# Designing a Minibinder for GrpE

The target is protein GrpE from Pasteurella skyensis.

Target sequence: MTNKTESNQPEQEIEIPTELQEEAGQQEELQQESPQKEETIETQGEQTSDNDELAIAQARIAELETYIAEADNREKDILLRAKAENENTRRRAEQDVEKAHKFALEKFSKELLNVVDNLERALETLEGVDETIKPLIEGVELTHKELTAVLSRHGIQVFGEIGEAFNPEMHQAISQKDAEGIESNHISVVLQKGYKLNDRVIRDAMVMVAP

Starting binder sequence: SDEEDDFLSDDDLEFVLEVVFVLLKNAYRFAKAFGMKRKIILEAIKQIMVLFKKVTGSEKSFKKLKKMVRDIMDDSDDADELVELLDEAMEELQ

A model of the two together, with the target as the first chain:
């Protein structure tokens, strides 16, 4: 219930200021309508006077009917606007929650990819070392394998490997570096691998390209 | 605060739980294999749990993580110890 901060101005009727009338009979009973059959008395003056009172009553009824119709239209307008505002507020709130979840998951994924990068860097650093740290290497390899398996099961794919054609939608070129066997404008060095979820890029690859 | 359901889809929650489980299991086993003191193991677990709390951290998702540890780890003594470390880590991160 977002609020009812807009003030509801009561409208002065012909003589009665009212808040929105729940008792539509506020004037109660402006209609008097029992047809009396005692016009056996026929008076011309009374008949003229009766016609004047009827015309006044009919004009008053018309005024009140117009007032009621206008009040009904304003009420419908208010309800329609309130309903539209409530729907827009709810829709916006749902969008905000969805965006927050996507943001948190995206941030988690980017941090995870940094962990994968660090494991790969550690494996490169530990190449060719002696037997005393073999359990360290095996532990790092197992962790990397298991994380990569989780990524693969959830549709996250790596890209940005040496020899790929440079694509600015997926790769960020940091500088240029010539490499043997690599065509111009193709990836010559991979500084950081890129990842995508299906067709959506989670992280651009950071690369150098051949001039 | 902590009792509402996770707002992640089931697939996204499963992804987060699998990642966090792999990290926890390997950090624990690695630290044990190298004879690290329990206090150091607890700090490594806490770092991983910070990552978990950034995305979910609800009590319901934490119970699912602990269940995953108990169901998937081969050694029940290791699973019990890791669950104890998880409970201690989350308590210290309050």

All structures and effects described here are computed predictions, and none has been tested in an experiment.

## Design 1: V19→A and L51→F

What the binder mutations V19→A and L51→F do, basically, is leave predicted binding about as it was. In helix 1, A19 still touches the target's F108 and L112, so valine's extra methyl groups seem dispensable. In helix 2, F51 keeps leucine's contact with target F108 and also reaches target E111. The starting design remains the parent sequence, the baseline for comparison.

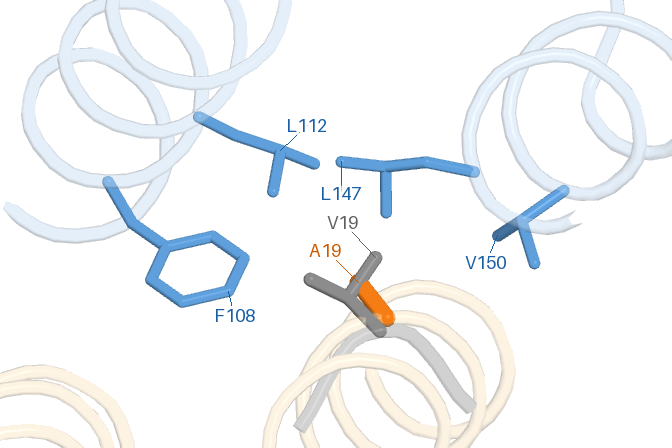
V19→A beside target F108, L112, L147 and V150, with the old side chain gray, the new one orange and target residues blue. Only one of the repeated predictions is pictured each time, with dashes for its possible hydrogen bonds; the text counts only contacts that most of the models share.

## Design 2: F15→E, E18→F and V22→L

With F15→E, E18→F and V22→L, predicted binding is greatly diminished. The complex cannot be modelled reliably, so only the old contacts can guide us. Binder F15 fills a largely hydrophobic patch formed by target F108, L112, V150, L151, H154 and I156, where a charge would be costly to bury. Binder E18 makes a salt bridge to target R153 and a hydrogen bond to H154, which phenylalanine cannot replace. Binder V22 rests against target E146 and L147. Any of the changes could contribute, and none is kept.

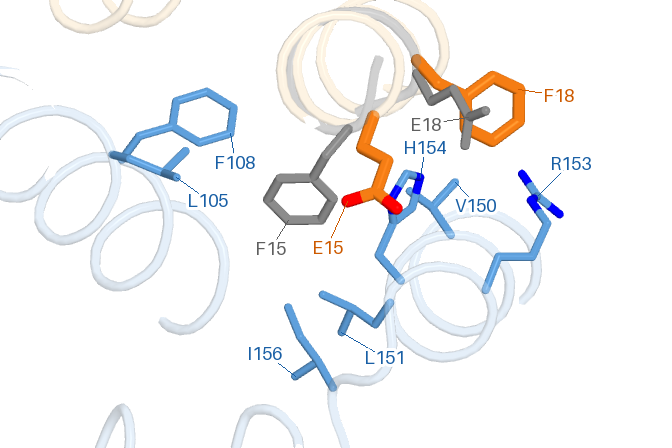
F15→E and E18→F laid onto the parent's pose, near target F108, V150, L151, R153 and H154.

## Design 3: F7→G, V19→A and V55→A

The predicted effect of F7→G, V19→A and V55→A on binding is favorable. In the binder's N-terminal loop, G7 gives up the ring's contacts with target V97 and H101 but keeps the backbone hydrogen bond to H101. Binder A19 still meets target F108 and L112, and A55 in helix 2 still meets F108. Smaller side chains may let the helices settle more comfortably, although the contacts do not explain the gain or single out a mutation. This design becomes the parent sequence.

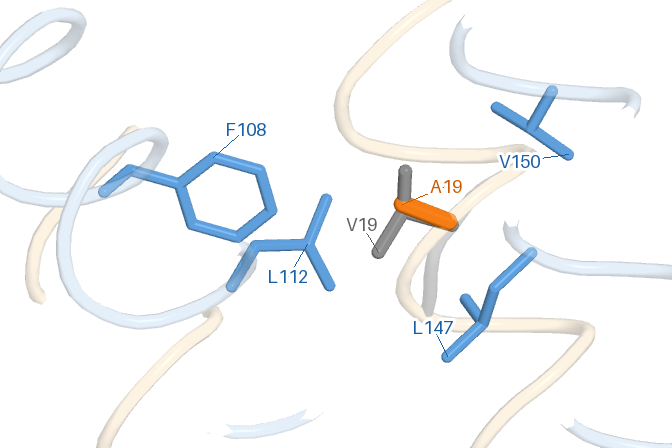
V19→A with target F108, L112, L147 and V150.

## Design 4: D5→Q, L8→H and L51→K

The substitutions D5→Q, L8→H and L51→K reduce predicted affinity for the target. In the binder's loop, position 5 has no lasting contact either way, while H8 lies more firmly against target H101 than leucine does. Binder K51 stays beside target F108 and forms a salt bridge with E111, as binder K54 loses its own bridge to that glutamate. The ion pair thus only changes hands, and the contacts leave the decline unexplained. The parent sequence stays.

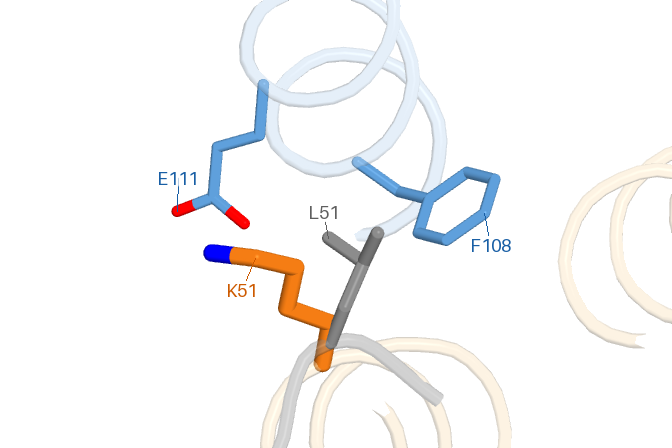
L51→K with target F108 and E111.

## Design 5: D12→E, L51→D and K54→A

What D12→E, L51→D and K54→A do, basically, is leave modelled binding near the parent's level. In helix 1, the longer E12 keeps its contact with target L105 and gains a salt bridge to K102. Binder D51 still touches target F108 but puts a negative charge near E111, while A54 loses the bridge to E111 and only brushes A104.

Elsewhere, binder L8 settles against target H101 and L105, G7 loses its hydrogen bond to H101, and A55 leaves F108. Gains and losses may cancel. The mutations are not carried forward.

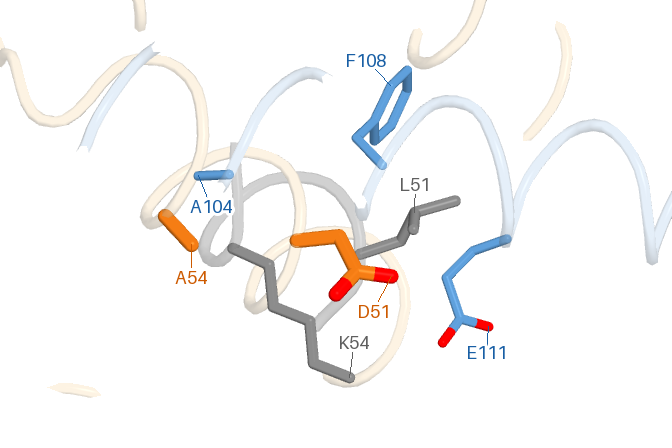
L51→D and K54→A with target A104, F108 and E111.

## Design 6: F15→L and L51→P

In the mutant with F15→L and L51→P, predicted binding is sharply diminished. Of the broad patch that binder F15 covers, L15 retains only target H154, which suggests that a hydrophobic residue here also needs size and shape. Binder P51 still touches target F108, but proline lacks the backbone NH that a helix uses and may distort helix 2. The bridge from binder K54 to target E111 also disappears. Both mutations are plausible culprits, and both are dropped.

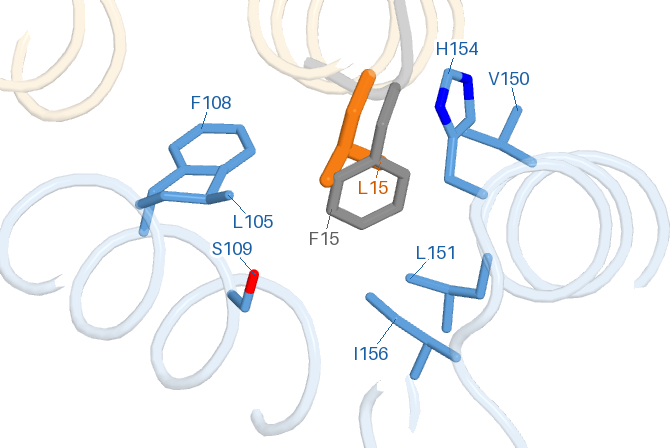
F15→L with target F108, V150, L151, H154 and I156.

## Design 7: V22→F and F34→K

The computed effect of V22→F and F34→K on binding is strongly detrimental. Binder F22 stays against target E146 but trades L147 for V150, as though the ring cannot fit where valine sits. Farther along helix 1, F34 covers target L136, which the charged K34 only grazes. Two hydrophobic fits are disturbed together, so their costs cannot be separated. The parent sequence is unchanged.

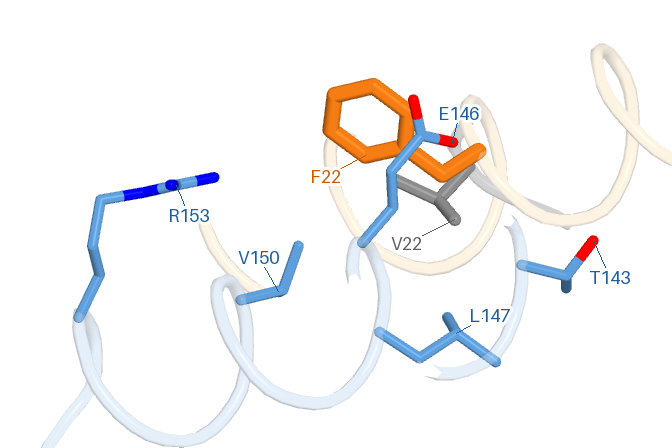
V22→F with target E146, L147 and V150.

## Design 8: A33→Q and K54→T

The A33→Q and K54→T substitutions enhance predicted affinity for the target. Binder Q33 just reaches target P135, where alanine has no steady contact, and neighboring F34 now rests on P135 as well as L136. Binder T54 gives up the salt bridge to target E111 and lightly touches A104 and F108. That bridge is evidently dispensable. Better coverage of P135 may account for the gain, but neither mutation is tested alone. Both enter the new parent sequence.

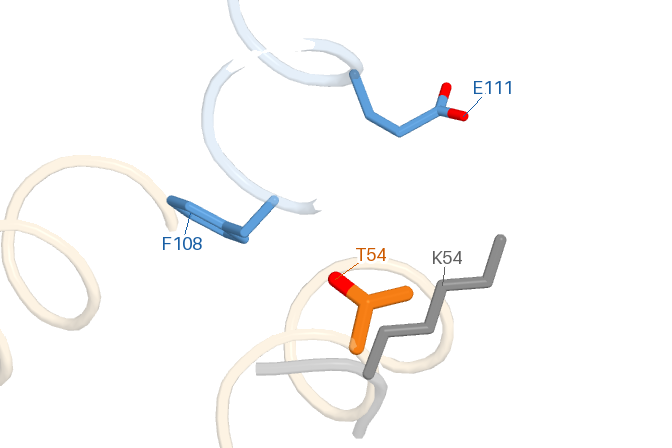
K54→T with target F108 and E111.

## Design 9: E14→D, A19→M and L51→V

What E14→D, A19→M and L51→V do, basically, is reduce predicted binding severely. The shorter binder D14 nearly loses target H154, and V51 keeps target F108 but not E111. Binder M19 extends beyond target F108 and L112 to L147, V150 and L151, and T54 picks up K107. Meanwhile binder F15 loses target L112, so methionine may be crowding its neighbor. Added contacts need not mean a better fit. We keep the parent sequence.

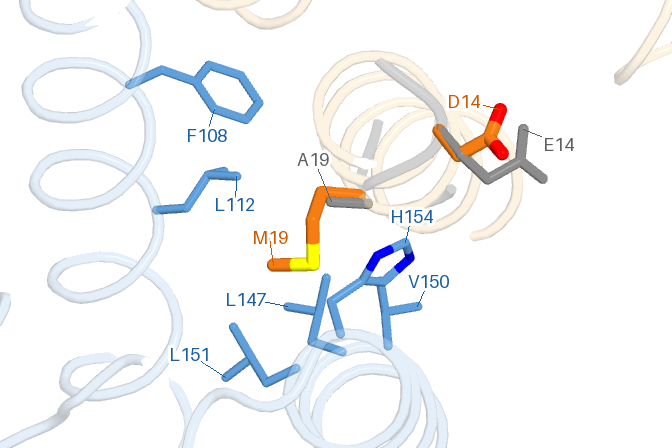
A19→M and E14→D with target F108, L112, L147, V150, L151 and H154.

## Design 10: V20→T and L24→A

With V20→T and L24→A, predicted binding is essentially preserved. Threonine swaps a methyl group of binder V20 for a hydroxyl, and the contact with target F108 becomes faint. Binder position 24 has no stable contact before or after, while T54 gains one with target K107. Position 20 appears to tolerate some polarity, but the parent sequence is retained.

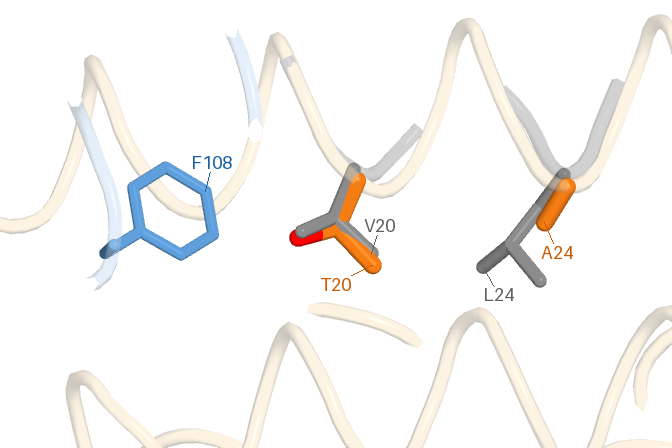
V20→T and L24→A with target F108.

## Design 11: D11→S and Q33→E

The predicted effect of D11→S and Q33→E on binding is roughly neutral. Old and new side chains alike only skim the target, position 11 at H154 and position 33 at P135. Changing charge probably matters little at these edges. Binder L23 also loses its contact with target L147, without an evident net cost. Neither mutation is adopted.

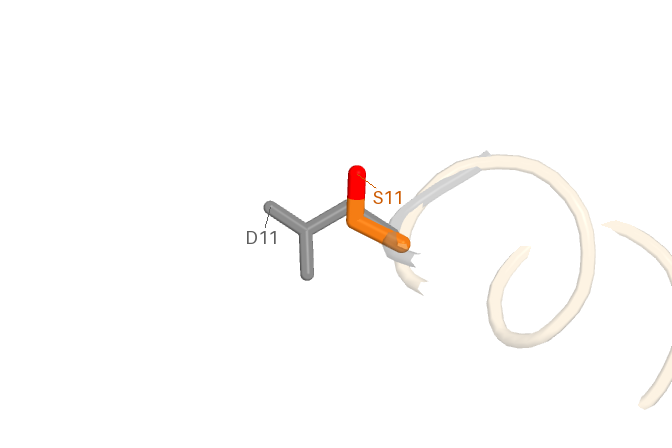
D11→S, with no target residue close enough to be drawn.

## Design 12: A19→F and F34→I

The A19→F and F34→I substitutions greatly reduce predicted affinity for the target. Binder F19 keeps target L112 and reaches L147, V150 and L151, but loses F108. As with methionine, the bulk may disturb a snug fit. Binder I34 loses target L136 and hardly meets P135, suggesting that it cannot span the surface the ring covers. Binder T54 gains target K107, but the parent sequence stands.

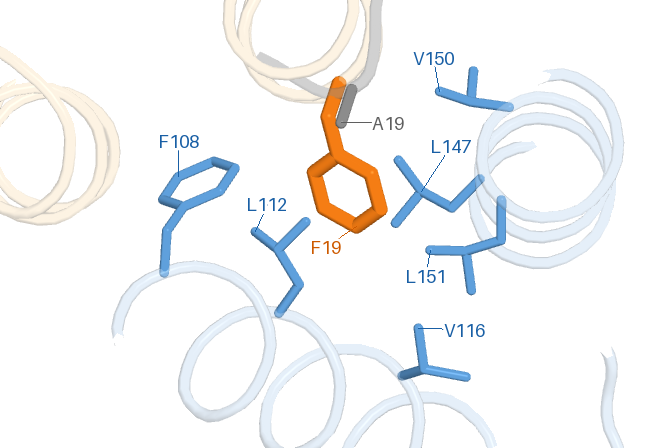
A19→F with target F108, L112, L147, V150 and L151.

## Design 13: A19→Y and L23→V

What A19→Y and L23→V do, basically, is cut predicted binding drastically. No trustworthy arrangement of the complex emerges. In the parent, binder A19 faces target F108 and L112, and L23 reaches L147. Tyrosine would bring bulk and a hydroxyl into this nonpolar site, while valine would shorten the reach from position 23. Crowding at position 19 fits the earlier results, though it remains an inference. Both mutations are discarded.

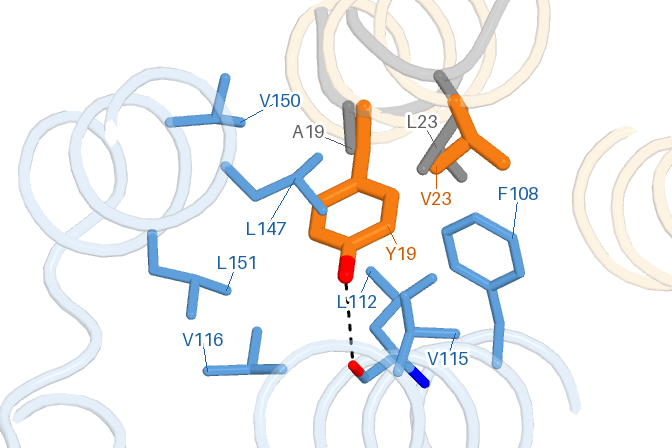
A19→Y and L23→V with target F108, L112, L147, V150 and L151.

## Design 14: D6→T, V20→T and K60→R

In the mutant carrying D6→T, V20→T and K60→R, computed binding is about preserved. Binder loop position 6 grazes target H101 with either residue, and position 60 in helix 3 makes no persistent target contact. Binder T20 again loosens the contact with target F108, supporting the idea that this contact is secondary. The parent sequence carries on.

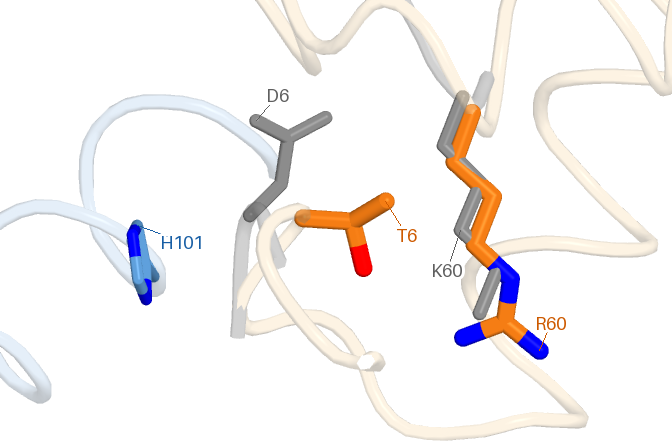
D6→T and K60→R with target H101.

## Design 15: D12→E and F30→Y

The effect of D12→E and F30→Y on binding is predicted to be close to neutral. Binder E12 stays against target L105, this time without a bridge to K102. Binder Y30 still lies over target G139, whose lack of a side chain leaves room for a ring, but loses L136. Binder L8 gains target L105, while A19 loses F108. These shifts bring no clear advantage and the mutations are not kept.

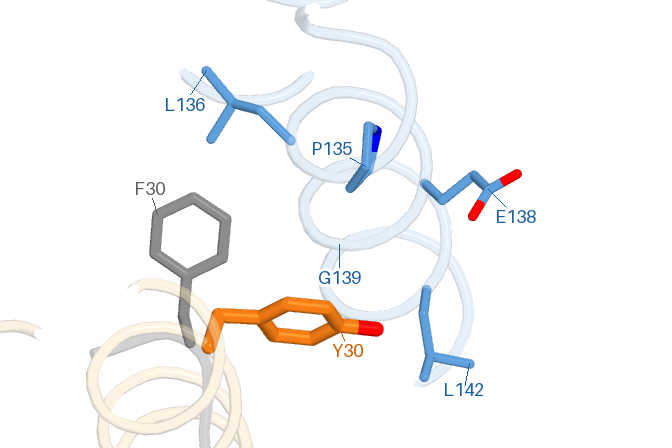
F30→Y with target P135, L136, G139 and L142.

## Design 16: D6→N and V22→Q

The D6→N and V22→Q substitutions lower predicted affinity for the target. Binder N6 gains a backbone hydrogen bond to target H101, and T54 gains contacts with K107 and F108. However, the longer, polar Q22 keeps only target E146 and loses L147. Giving up that hydrophobic contact is the likelier cause of the decline. The parent sequence remains.

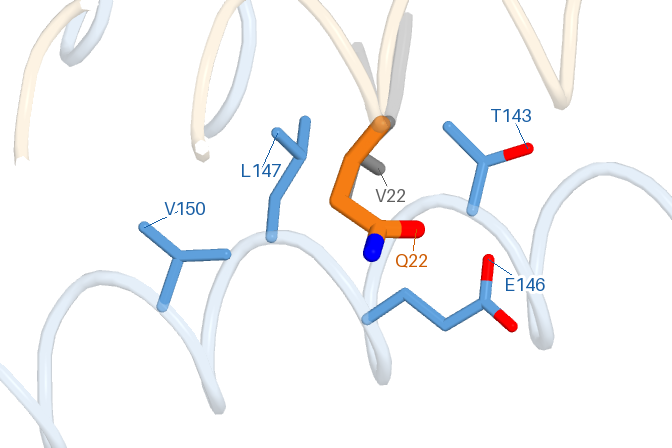
V22→Q with target T143, E146, L147 and V150.

## Design 17: E18→L and V22→N

What E18→L and V22→N do, basically, is weaken predicted binding greatly. Binder L18 retains target V150 but can make neither the salt bridge to R153 nor the hydrogen bond to H154. Binder E14 takes over R153 and gives up its own contact with H154. Binder N22 loses target L147 and only skims E146 and V150. The polar and hydrophobic losses probably both matter, and neither mutation is kept.

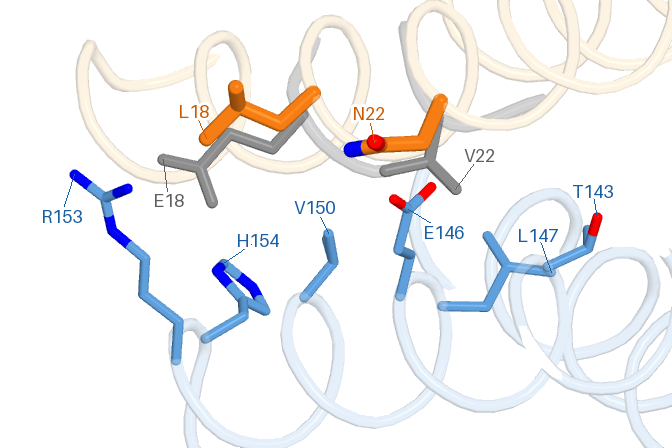
E18→L and V22→N with target E146, L147, V150, R153 and H154.

## What the target wants from a binder

Design 8 is the best overall by prediction. It carries F7→G, V19→A, A33→Q, K54→T and V55→A, and its modelled interface is a confident one.

Final binder sequence: SDEEDDGLSDDDLEFVLEAVFVLLKNAYRFAKQFGMKRKIILEAIKQIMVLFKTATGSEKSFKKLKKMVRDIMDDSDDADELVELLDEAMEELQ

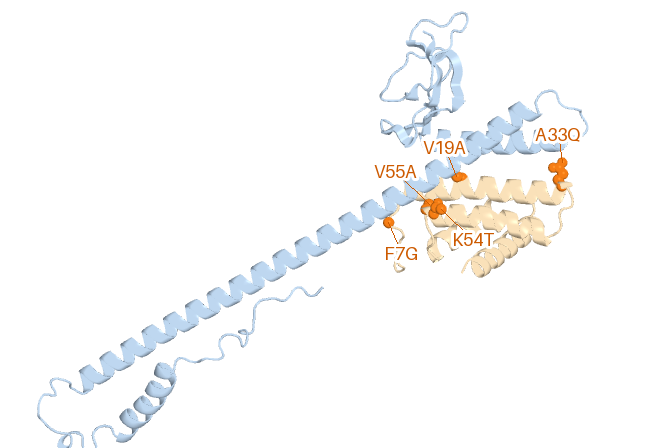
The final complex, with the target pale blue, the binder pale orange and side chains that differ from the start as orange spheres.

The predictions favor a binder whose helix 1 follows the target's hydrophobic helical surface with side chains of matching size. Because mutations come in groups, each positional preference is an inference. Large aromatic rings suit binder position 15, in the patch around target F108, L112 and L151, and position 34, over P135 and L136. Position 30, over target G139, accepts phenylalanine or tyrosine. Position 19 suits a small residue such as alanine or valine, and position 22 suits compact, nonpolar valine against target L147.

Among polar contacts, the predictions favor binder E18 paired with target R153 and H154. Binder K25 and N26 engage target E146 and T143, but are never varied. Helix 2 meets target F108 through L51 and A55, and needs no salt bridge to E111. Binder positions 11, 12, 20 and 33 tolerate modest changes.

The changes to avoid, according to the predictions, are bulk at position 19, larger or polar residues at 22, loss of the ring at 15 or 34, a hydrophobic replacement for E18, and probably proline within helix 2.